Side-chain swaps in a nanobody against PTS lactose/cellobiose transporter subunit IIA

The binder covers a helical surface of PTS lactose/cellobiose transporter subunit IIA from Anaerococcus, where hydrophobic side chains lie among polar and charged ones. All structures and effects on binding described here are computed, and none is measured.

Target sequence: MNNLEEICMQLITFAGSAKSSYIEAMTQARYGELDRARDLISKGKDAYSKCHEIHQQMFTENFNLDESMKTILLVHAEDQMMASETICILAEEIIKSYERIINLENKGES

Starting nanobody: QVQLQESGGGLVQAGGSLRLSCAASGSLAGVIQVGWYRQAPGKQREFVAISIYGVGYYAGSVKGRFTISRDNAKNTVYLQMNSLEPEDTAVYYCNVEKNFRQYWGQGTQVTVSA

In silico complex, binder last:
Amino acid sequence: MNNLEEICMQLITFAGSAKSSYIEAMTQARYGELDRARDLISKGKDAYSKCHEIHQQMFTENFNLDESMKTILLVHAEDQMMASETICILAEEIIKSYERIINLENKGES
Amino acid sequence: QVQLQESGGGLVQAGGSLRLSCAASGSLAGVIQVGWYRQAPGKQREFVAISIYGVGYYAGSVKGRFTISRDNAKNTVYLQMNSLEPEDTAVYYCNVEKNFRQYWGQGTQVTVSA
Repeated sequence: MNNLEEICMQLITFAGSAKSSYIEAMTQARYGELDRARDLISKGKDAYSKCHEIHQQMFTENFNLDESMKTILLVHAEDQMMASETICILAEEIIKSYERIINLENKGES
Repeated sequence: QVQLQESGGGLVQAGGSLRLSCAASGSLAGVIQVGWYRQAPGKQREFVAISIYGVGYYAGSVKGRFTISRDNAKNTVYLQMNSLEPEDTAVYYCNVEKNFRQYWGQGTQVTVSA
């Protein structure tokens, strides 16, 4: 049984890895590297799937949330998970947008 | 865009102390989360310490012995390591998140001899 601090730190760690991959995916897509961008999305989703597994432990165990420092850590962990989900959705839309832009450029339309 | 460089590692006897420094090339202004991780040979990189809104959180194995701090004027993150044990032997990595991107240093070796 992990304590709340350990669970939150694991969530922050994996959500952070996922967010970083999604941000880099958008950068690679901007430079035309669509296959690498999609690989980075997949990498981020793998990291985020570990967040889902760990997050479920919070709902099956009783934790004491009386301390304000544990509350700050918990709120930060939840914020990072939500940010990671949001960034993934936006990154996938950005990659689709760059794919359309690249296709238009390759058609040579003027 | 942030480049990180750790320093202050080395060989120390058990019970000794080291202070790790992590110099950032870019501004750390507005950065909420800075941290230290470590990786021993053949093991996964593991959490050591993180500062969130200026409040330090620590892995159970180092709590009470290690202290994370930072000096925004110098763009530097620190890890003060006291009462070092052989099990603390690892490569220590500085980590900063800015604009949702994770930045990592190249690592500094810490070796604690019995």

Numbering runs sequentially along each chain, not by an antibody scheme. Swaps are always in the binder, and target residues are identified as such. At the start, CDR2 lies against target M9, M69, L73 and H76, while CDR3 covers target G16, K19, S20, I23, E24, T27 and I87. Each design is made from, and compared with, the best design so far.

1. With F100H and Q102W in CDR3, predicted affinity rises. H100 keeps the phenylalanine's packing on target K19, I23 and I87 and adds a hydrogen bond to K19. W102 retains the contacts with target G16 and S20, and its larger ring also reaches target T13. Either gain could contribute, and both swaps are carried forward.

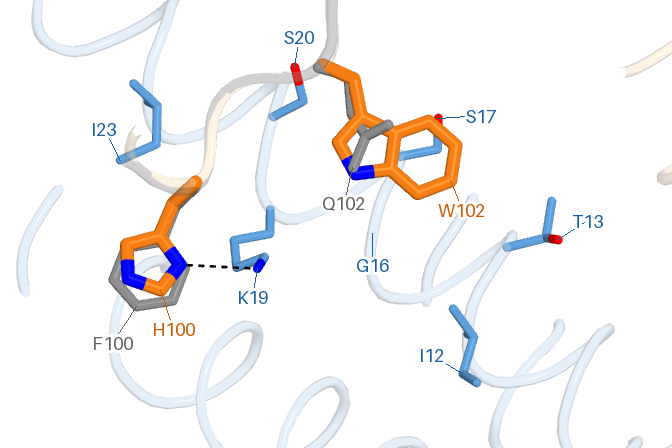
F100H and Q102W near target T13, G16, K19, S20 and I23, with old side chains gray, new ones orange and target residues blue. In every panel, a dashed line is a polar contact in that particular model; some don't hold up in repeat predictions, and the text doesn't count them.

2. Q33E in CDR1 and H100F in CDR3 decrease predicted affinity, though the modelled complex is too uncertain for its contacts to be read. Q33 had hydrogen-bonded to target H76, and H100 to target K19, a bond that a phenyl ring cannot make. Neither swap is kept.

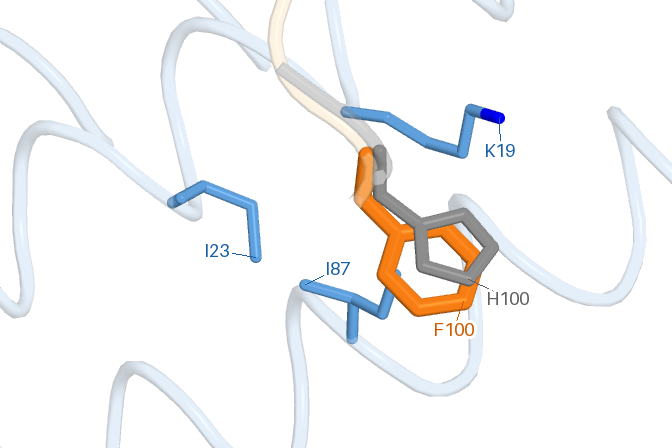
H100F beside target K19, I23 and I87.

3. I52V and Y57N, both in CDR2, raise predicted affinity sharply. V52 packs on target H76 as isoleucine did. N57 gives up the tyrosine's hydrogen bond to the backbone of target M69, but stays against target M9 and L73 and adds target E5, which also gains a hydrogen bond from the binder's Y58 backbone. The smaller side chains may let the loop settle more closely. This becomes the best design so far.

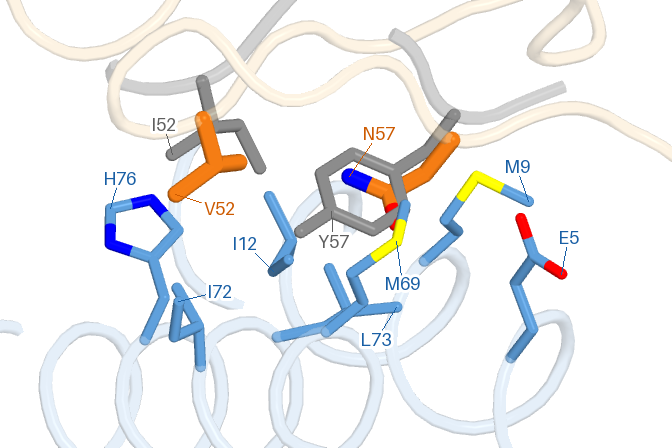
Y57N and I52V among target E5, M9, M69, L73 and H76.

4. After V55G in CDR2 and H100K in CDR3, predicted affinity falls. Glycine nearly loses the valine's contact with target M69. K100 makes a backbone hydrogen bond to target K19 but lacks the histidine's packing, and the binder's R101 loses its bonds to target E24 and T27. Placing a positive charge beside a lysine may unsettle CDR3. Both swaps are dropped.

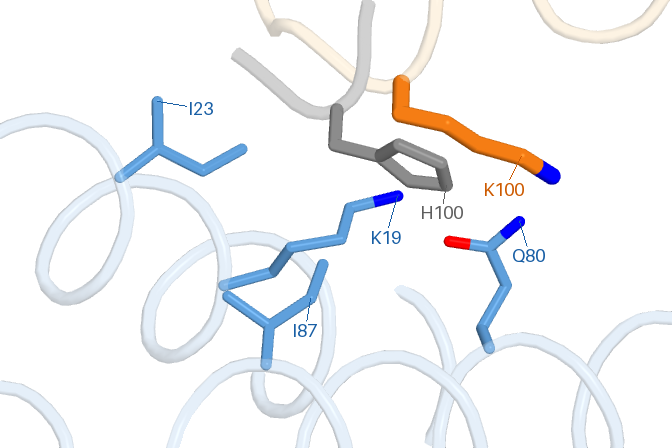
H100K with target K19, I23, Q80 and I87.

5. Y53R and A59P in CDR2 increase predicted affinity. Y53 only grazed target I72, and R53 has no lasting contact with the target. P59 packs on target E6 and M9, which alanine hardly reached, and its ring may also stiffen the backbone. The contacts point to proline, although its effect is not isolated. The pair joins the best design so far.

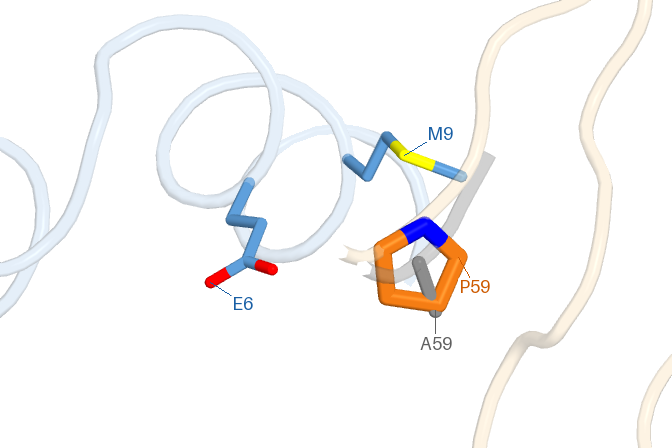
A59P next to target E6 and M9.

6. Predicted affinity decreases with I50M and P59K in CDR2. Methionine extends the packing at position 50 from target M9 to target I12, but lysine makes only glancing contact with target E6 and M9. Losing the proline's fit may outweigh the added reach, and the swaps are discarded.

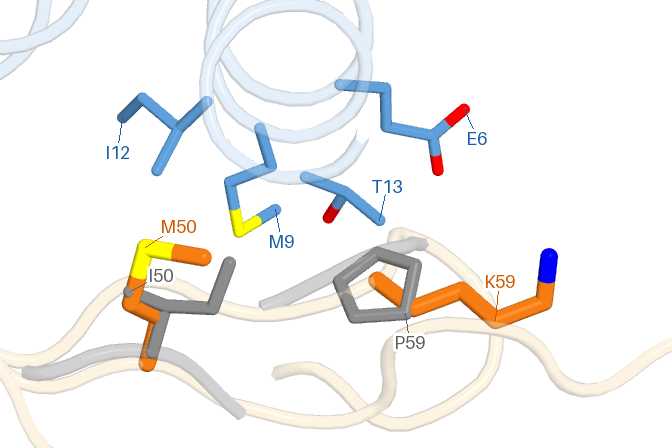
I50M and P59K facing target E6, M9, I12 and T13.

7. I50F in CDR2 and R101P in CDR3 bring a large fall in predicted affinity. F50 adds target I12 to its contact with target M9. P101 still touches target I23 but loses the arginine's salt bridge to target E24 and hydrogen bond to target T27. The binder's H100 and W102 also shed some packing, suggesting a disturbed CDR3. Neither swap is retained.

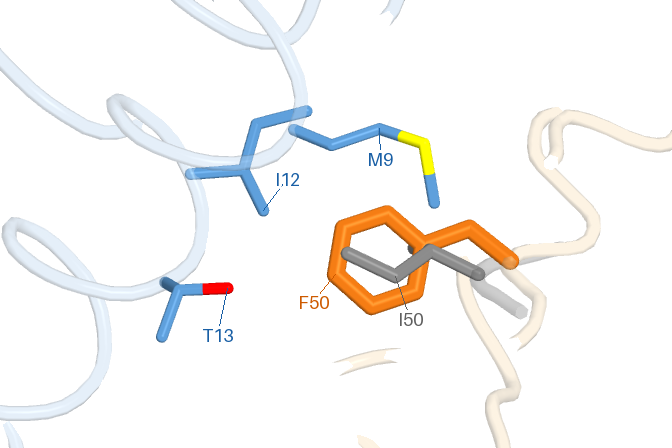
I50F near target M9, I12 and T13.

8. V52I and N57Y restore the original CDR2 residues at these positions, and predicted affinity falls. Position 52 still packs on target H76. Y57 regains its hydrogen bond to the target M69 backbone, but neither it nor the binder's Y58 now engages target E5, and P59 leaves target M9. The tyrosine's bond seems to cost contacts along the loop, so V52 and N57 stay.

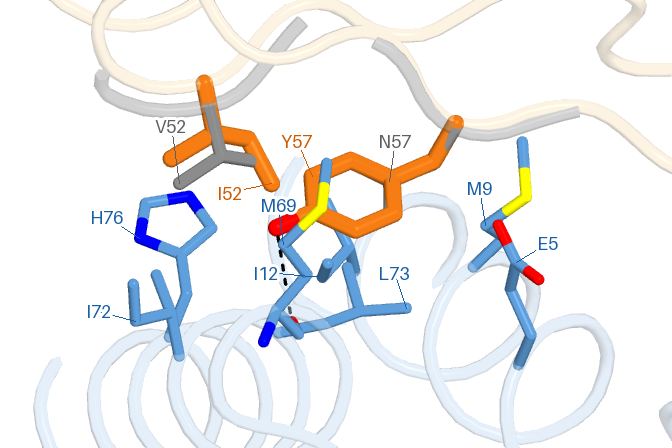
N57Y and V52I with target E5, M9, M69, L73 and H76.

9. With Q33Y in CDR1 and R101Y in CDR3, predicted affinity drops steeply, and the binder has no reliable modelled position. Tyrosine lacks the charge that paired R101 with target E24, and it is bulkier than the glutamine that bonded to target H76. These explanations remain tentative, and both swaps are set aside.

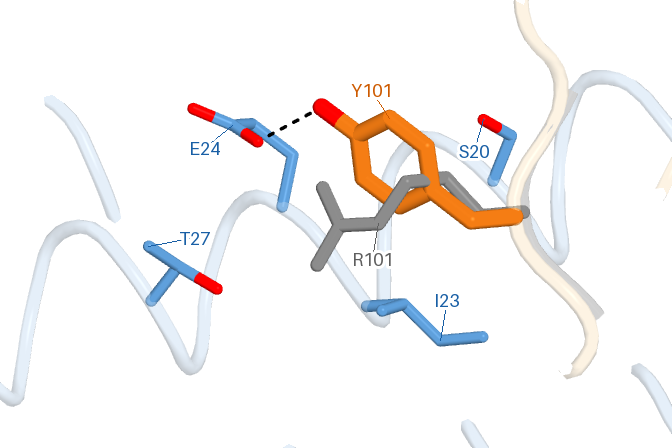
R101Y alongside target S20, I23, E24 and T27.

10. N57F in CDR2 and H100F in CDR3 greatly decrease predicted affinity. F57 keeps the asparagine's contacts and adds target M69, but the binder's P59 loses target M9, as it did with tyrosine at 57. F100 packs like histidine without the hydrogen bond to target K19. Extra hydrophobic surface apparently fails to offset these losses, and the pair is dropped.

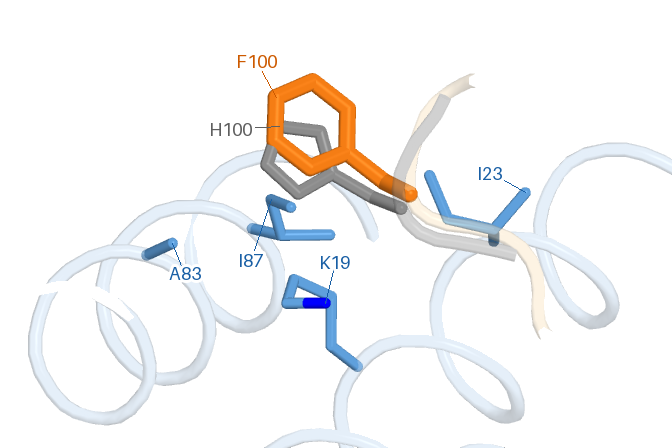
H100F among target K19, I23, A83 and I87.

11. Q33E and H100F, now made on the best design so far from design 5, cause a large decrease in predicted affinity. E33 preserves the hydrogen bond to target H76. F100 holds only target I87, losing target K19 and I23, and the binder's W102 loses its backbone hydrogen bond to target S20. The visible losses lie in CDR3, though the new charge at 33 may also matter. Neither swap is kept.

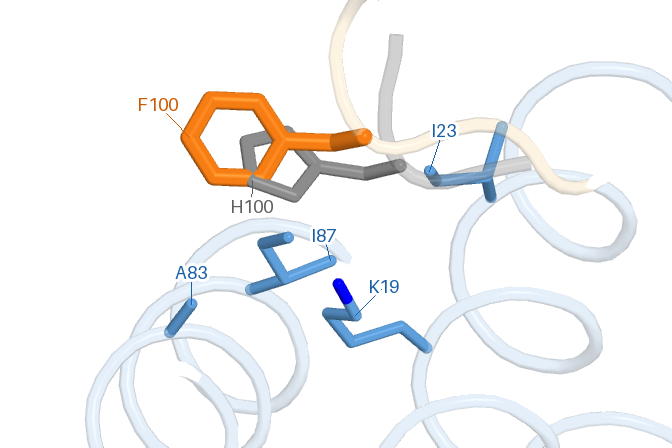
H100F with target K19, I23, A83 and I87.

12. Predicted affinity falls sharply with P59Y in CDR2 and R101T in CDR3. Y59 keeps the proline's contact with target E6 but not target M9. Threonine, short and uncharged, merely brushes target S20 and I23 and leaves target E24 and T27 without their bonds. Both ends of the interface lose contacts, and the swaps are discarded.

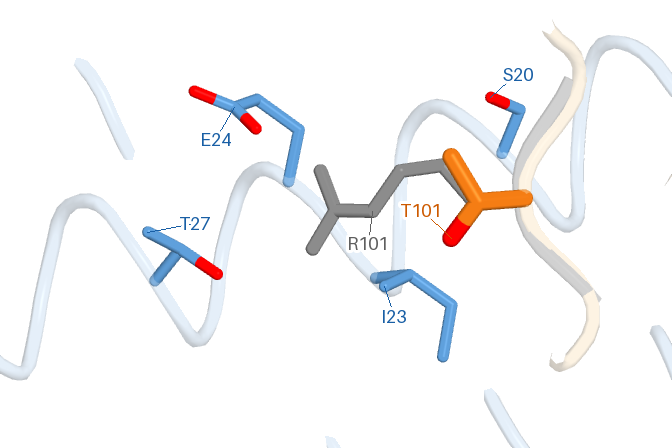
R101T near target S20, I23, E24 and T27.

13. I50M and V52Q in CDR2 lower predicted affinity by a wide margin. M50 again reaches target I12 as well as M9. Q52 adds a hydrogen bond to the packing on target H76, but the binder's Q33 loses its own, so the bond only changes hands. The binder's F47 and N57 also leave target Q10 and E5, respectively, perhaps because the longer side chains shift the fit. I50 and V52 remain.

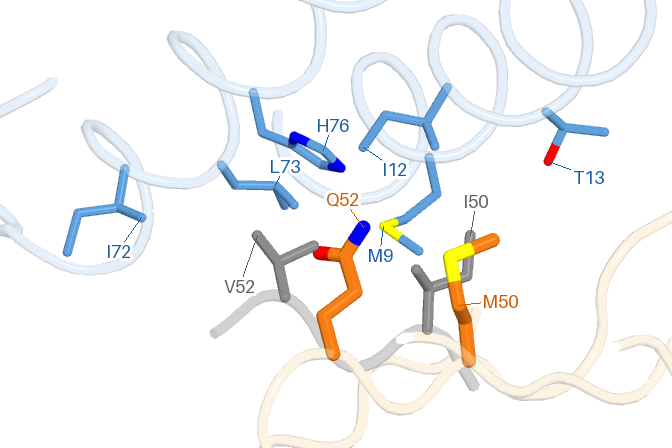
I50M and V52Q beside target M9, I12, L73 and H76.

14. Q33Y in CDR1 with R101H in CDR3 gives a large fall in predicted affinity and no dependable model of the complex. Histidine is shorter than arginine and mostly neutral, so it is probably a poor partner for target E24. Y33 again replaces a hydrogen-bond partner of target H76, and the two effects cannot be separated. Both swaps are dropped.

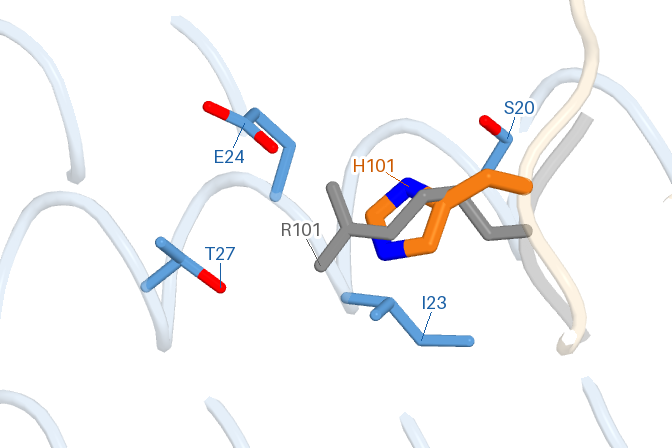
R101H facing target S20, I23, E24 and T27.

15. Under N57L in CDR2 and R101W in CDR3, predicted affinity decreases greatly, with the binder's placement left uncertain. Leucine removes a polar group beside target E5, and tryptophan removes the charge beside target E24. Both losses are plausible causes, but no contacts can confirm them. The pair is not carried forward.

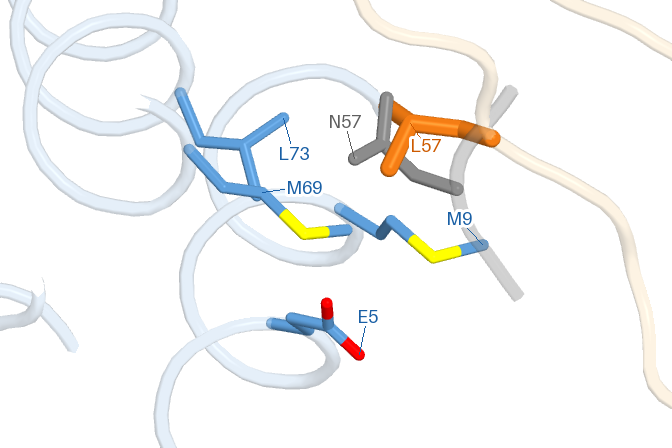
N57L among target E5, M9, M69 and L73.

16. G56H and N57W in CDR2 send predicted affinity down steeply. G56 lay just within reach of target E5 and M69, while H56 finds no stable partner. W57 adds target M69 and K70 to the asparagine's contacts, yet the binder's Y58 loses its backbone bond to target E5 and P59 loses target M9. A large ring may displace the loop, and losing glycine may strain it. Neither swap stays.

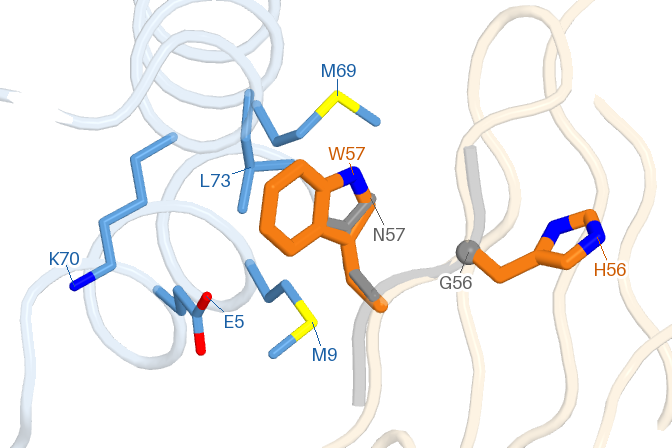
N57W and G56H near target E5, M9, M69, K70 and L73.

17. H100F and W102Q return CDR3 to its starting sequence, and predicted affinity decreases. F100 keeps the packing but loses the hydrogen bond to target K19. Q102 holds target G16 and S20 without covering target T13 and S17. This mirrors design 1, and H100 and W102 are retained.

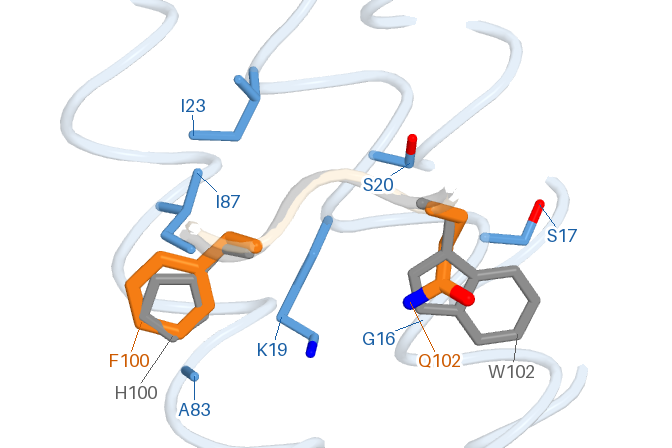
H100F and W102Q with target G16, S17, K19, S20, I23 and I87.

18. With I50R in CDR2 and E97R in CDR3, predicted affinity falls a long way, and no trustworthy arrangement of the complex emerges. R50 puts a charge where isoleucine packed on target M9, while R97 replaces the salt-bridge partner of target K19 with a like charge. Either could be disruptive, and both are discarded.

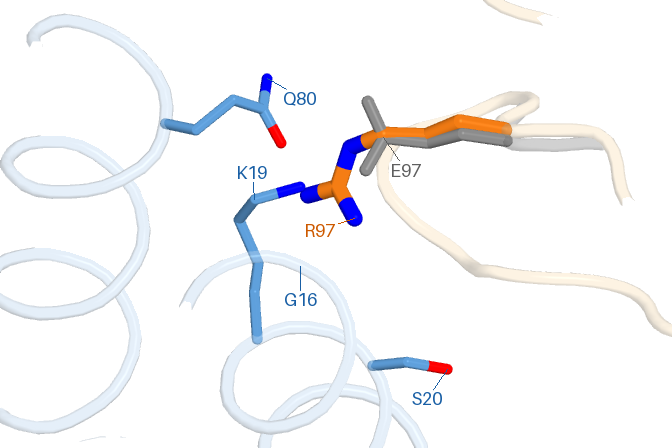
E97R, laid onto the earlier design's pose, near target G16, K19, S20 and Q80.

The best design overall is design 5, which carries I52V, Y53R, Y57N, A59P, F100H and Q102W. Its predicted affinity is far above that of the starting nanobody, and its interface is modelled with confidence.

Final sequence: QVQLQESGGGLVQAGGSLRLSCAASGSLAGVIQVGWYRQAPGKQREFVAISVRGVGNYPGSVKGRFTISRDNAKNTVYLQMNSLEPEDTAVYYCNVEKNHRWYWGQGTQVTVSA

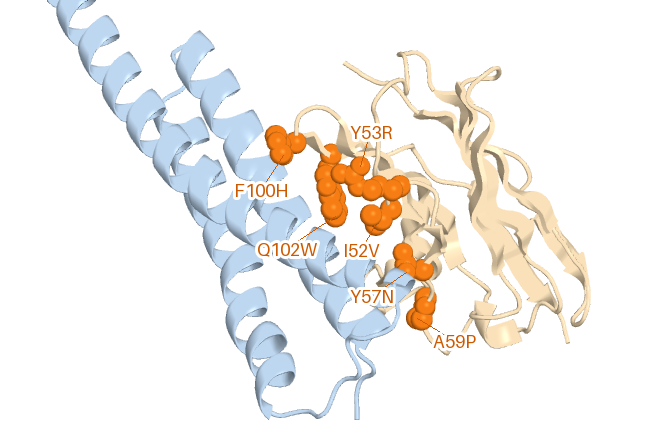
The whole final complex, with the target pale blue, the binder pale orange and side chains that differ from the start shown as orange spheres.

Because swaps come in pairs, preferences at single positions are inferred. In CDR3, the predictions favor a histidine at 100 that both packs and hydrogen-bonds to target K19, a long, positive arginine at 101 reaching target E24 and T27, and a broad tryptophan at 102 over target T13, G16, S17 and S20. Acidic E97 complements target K19.

Around target M9, M69, L73 and H76, they favor modest side chains: hydrophobic I50, V52 and V55, polar N57, and P59. Q33 supplies a hydrogen bond to target H76. Framework Y37, F47 and K63 meet target T13, M9 and E5, respectively, but are never varied.

The predictions argue against replacing R101, placing aromatic rings at 57, enlarging positions 50 and 52, or bringing positive charge near target K19. Added contacts appear to help only when neighboring residues keep theirs.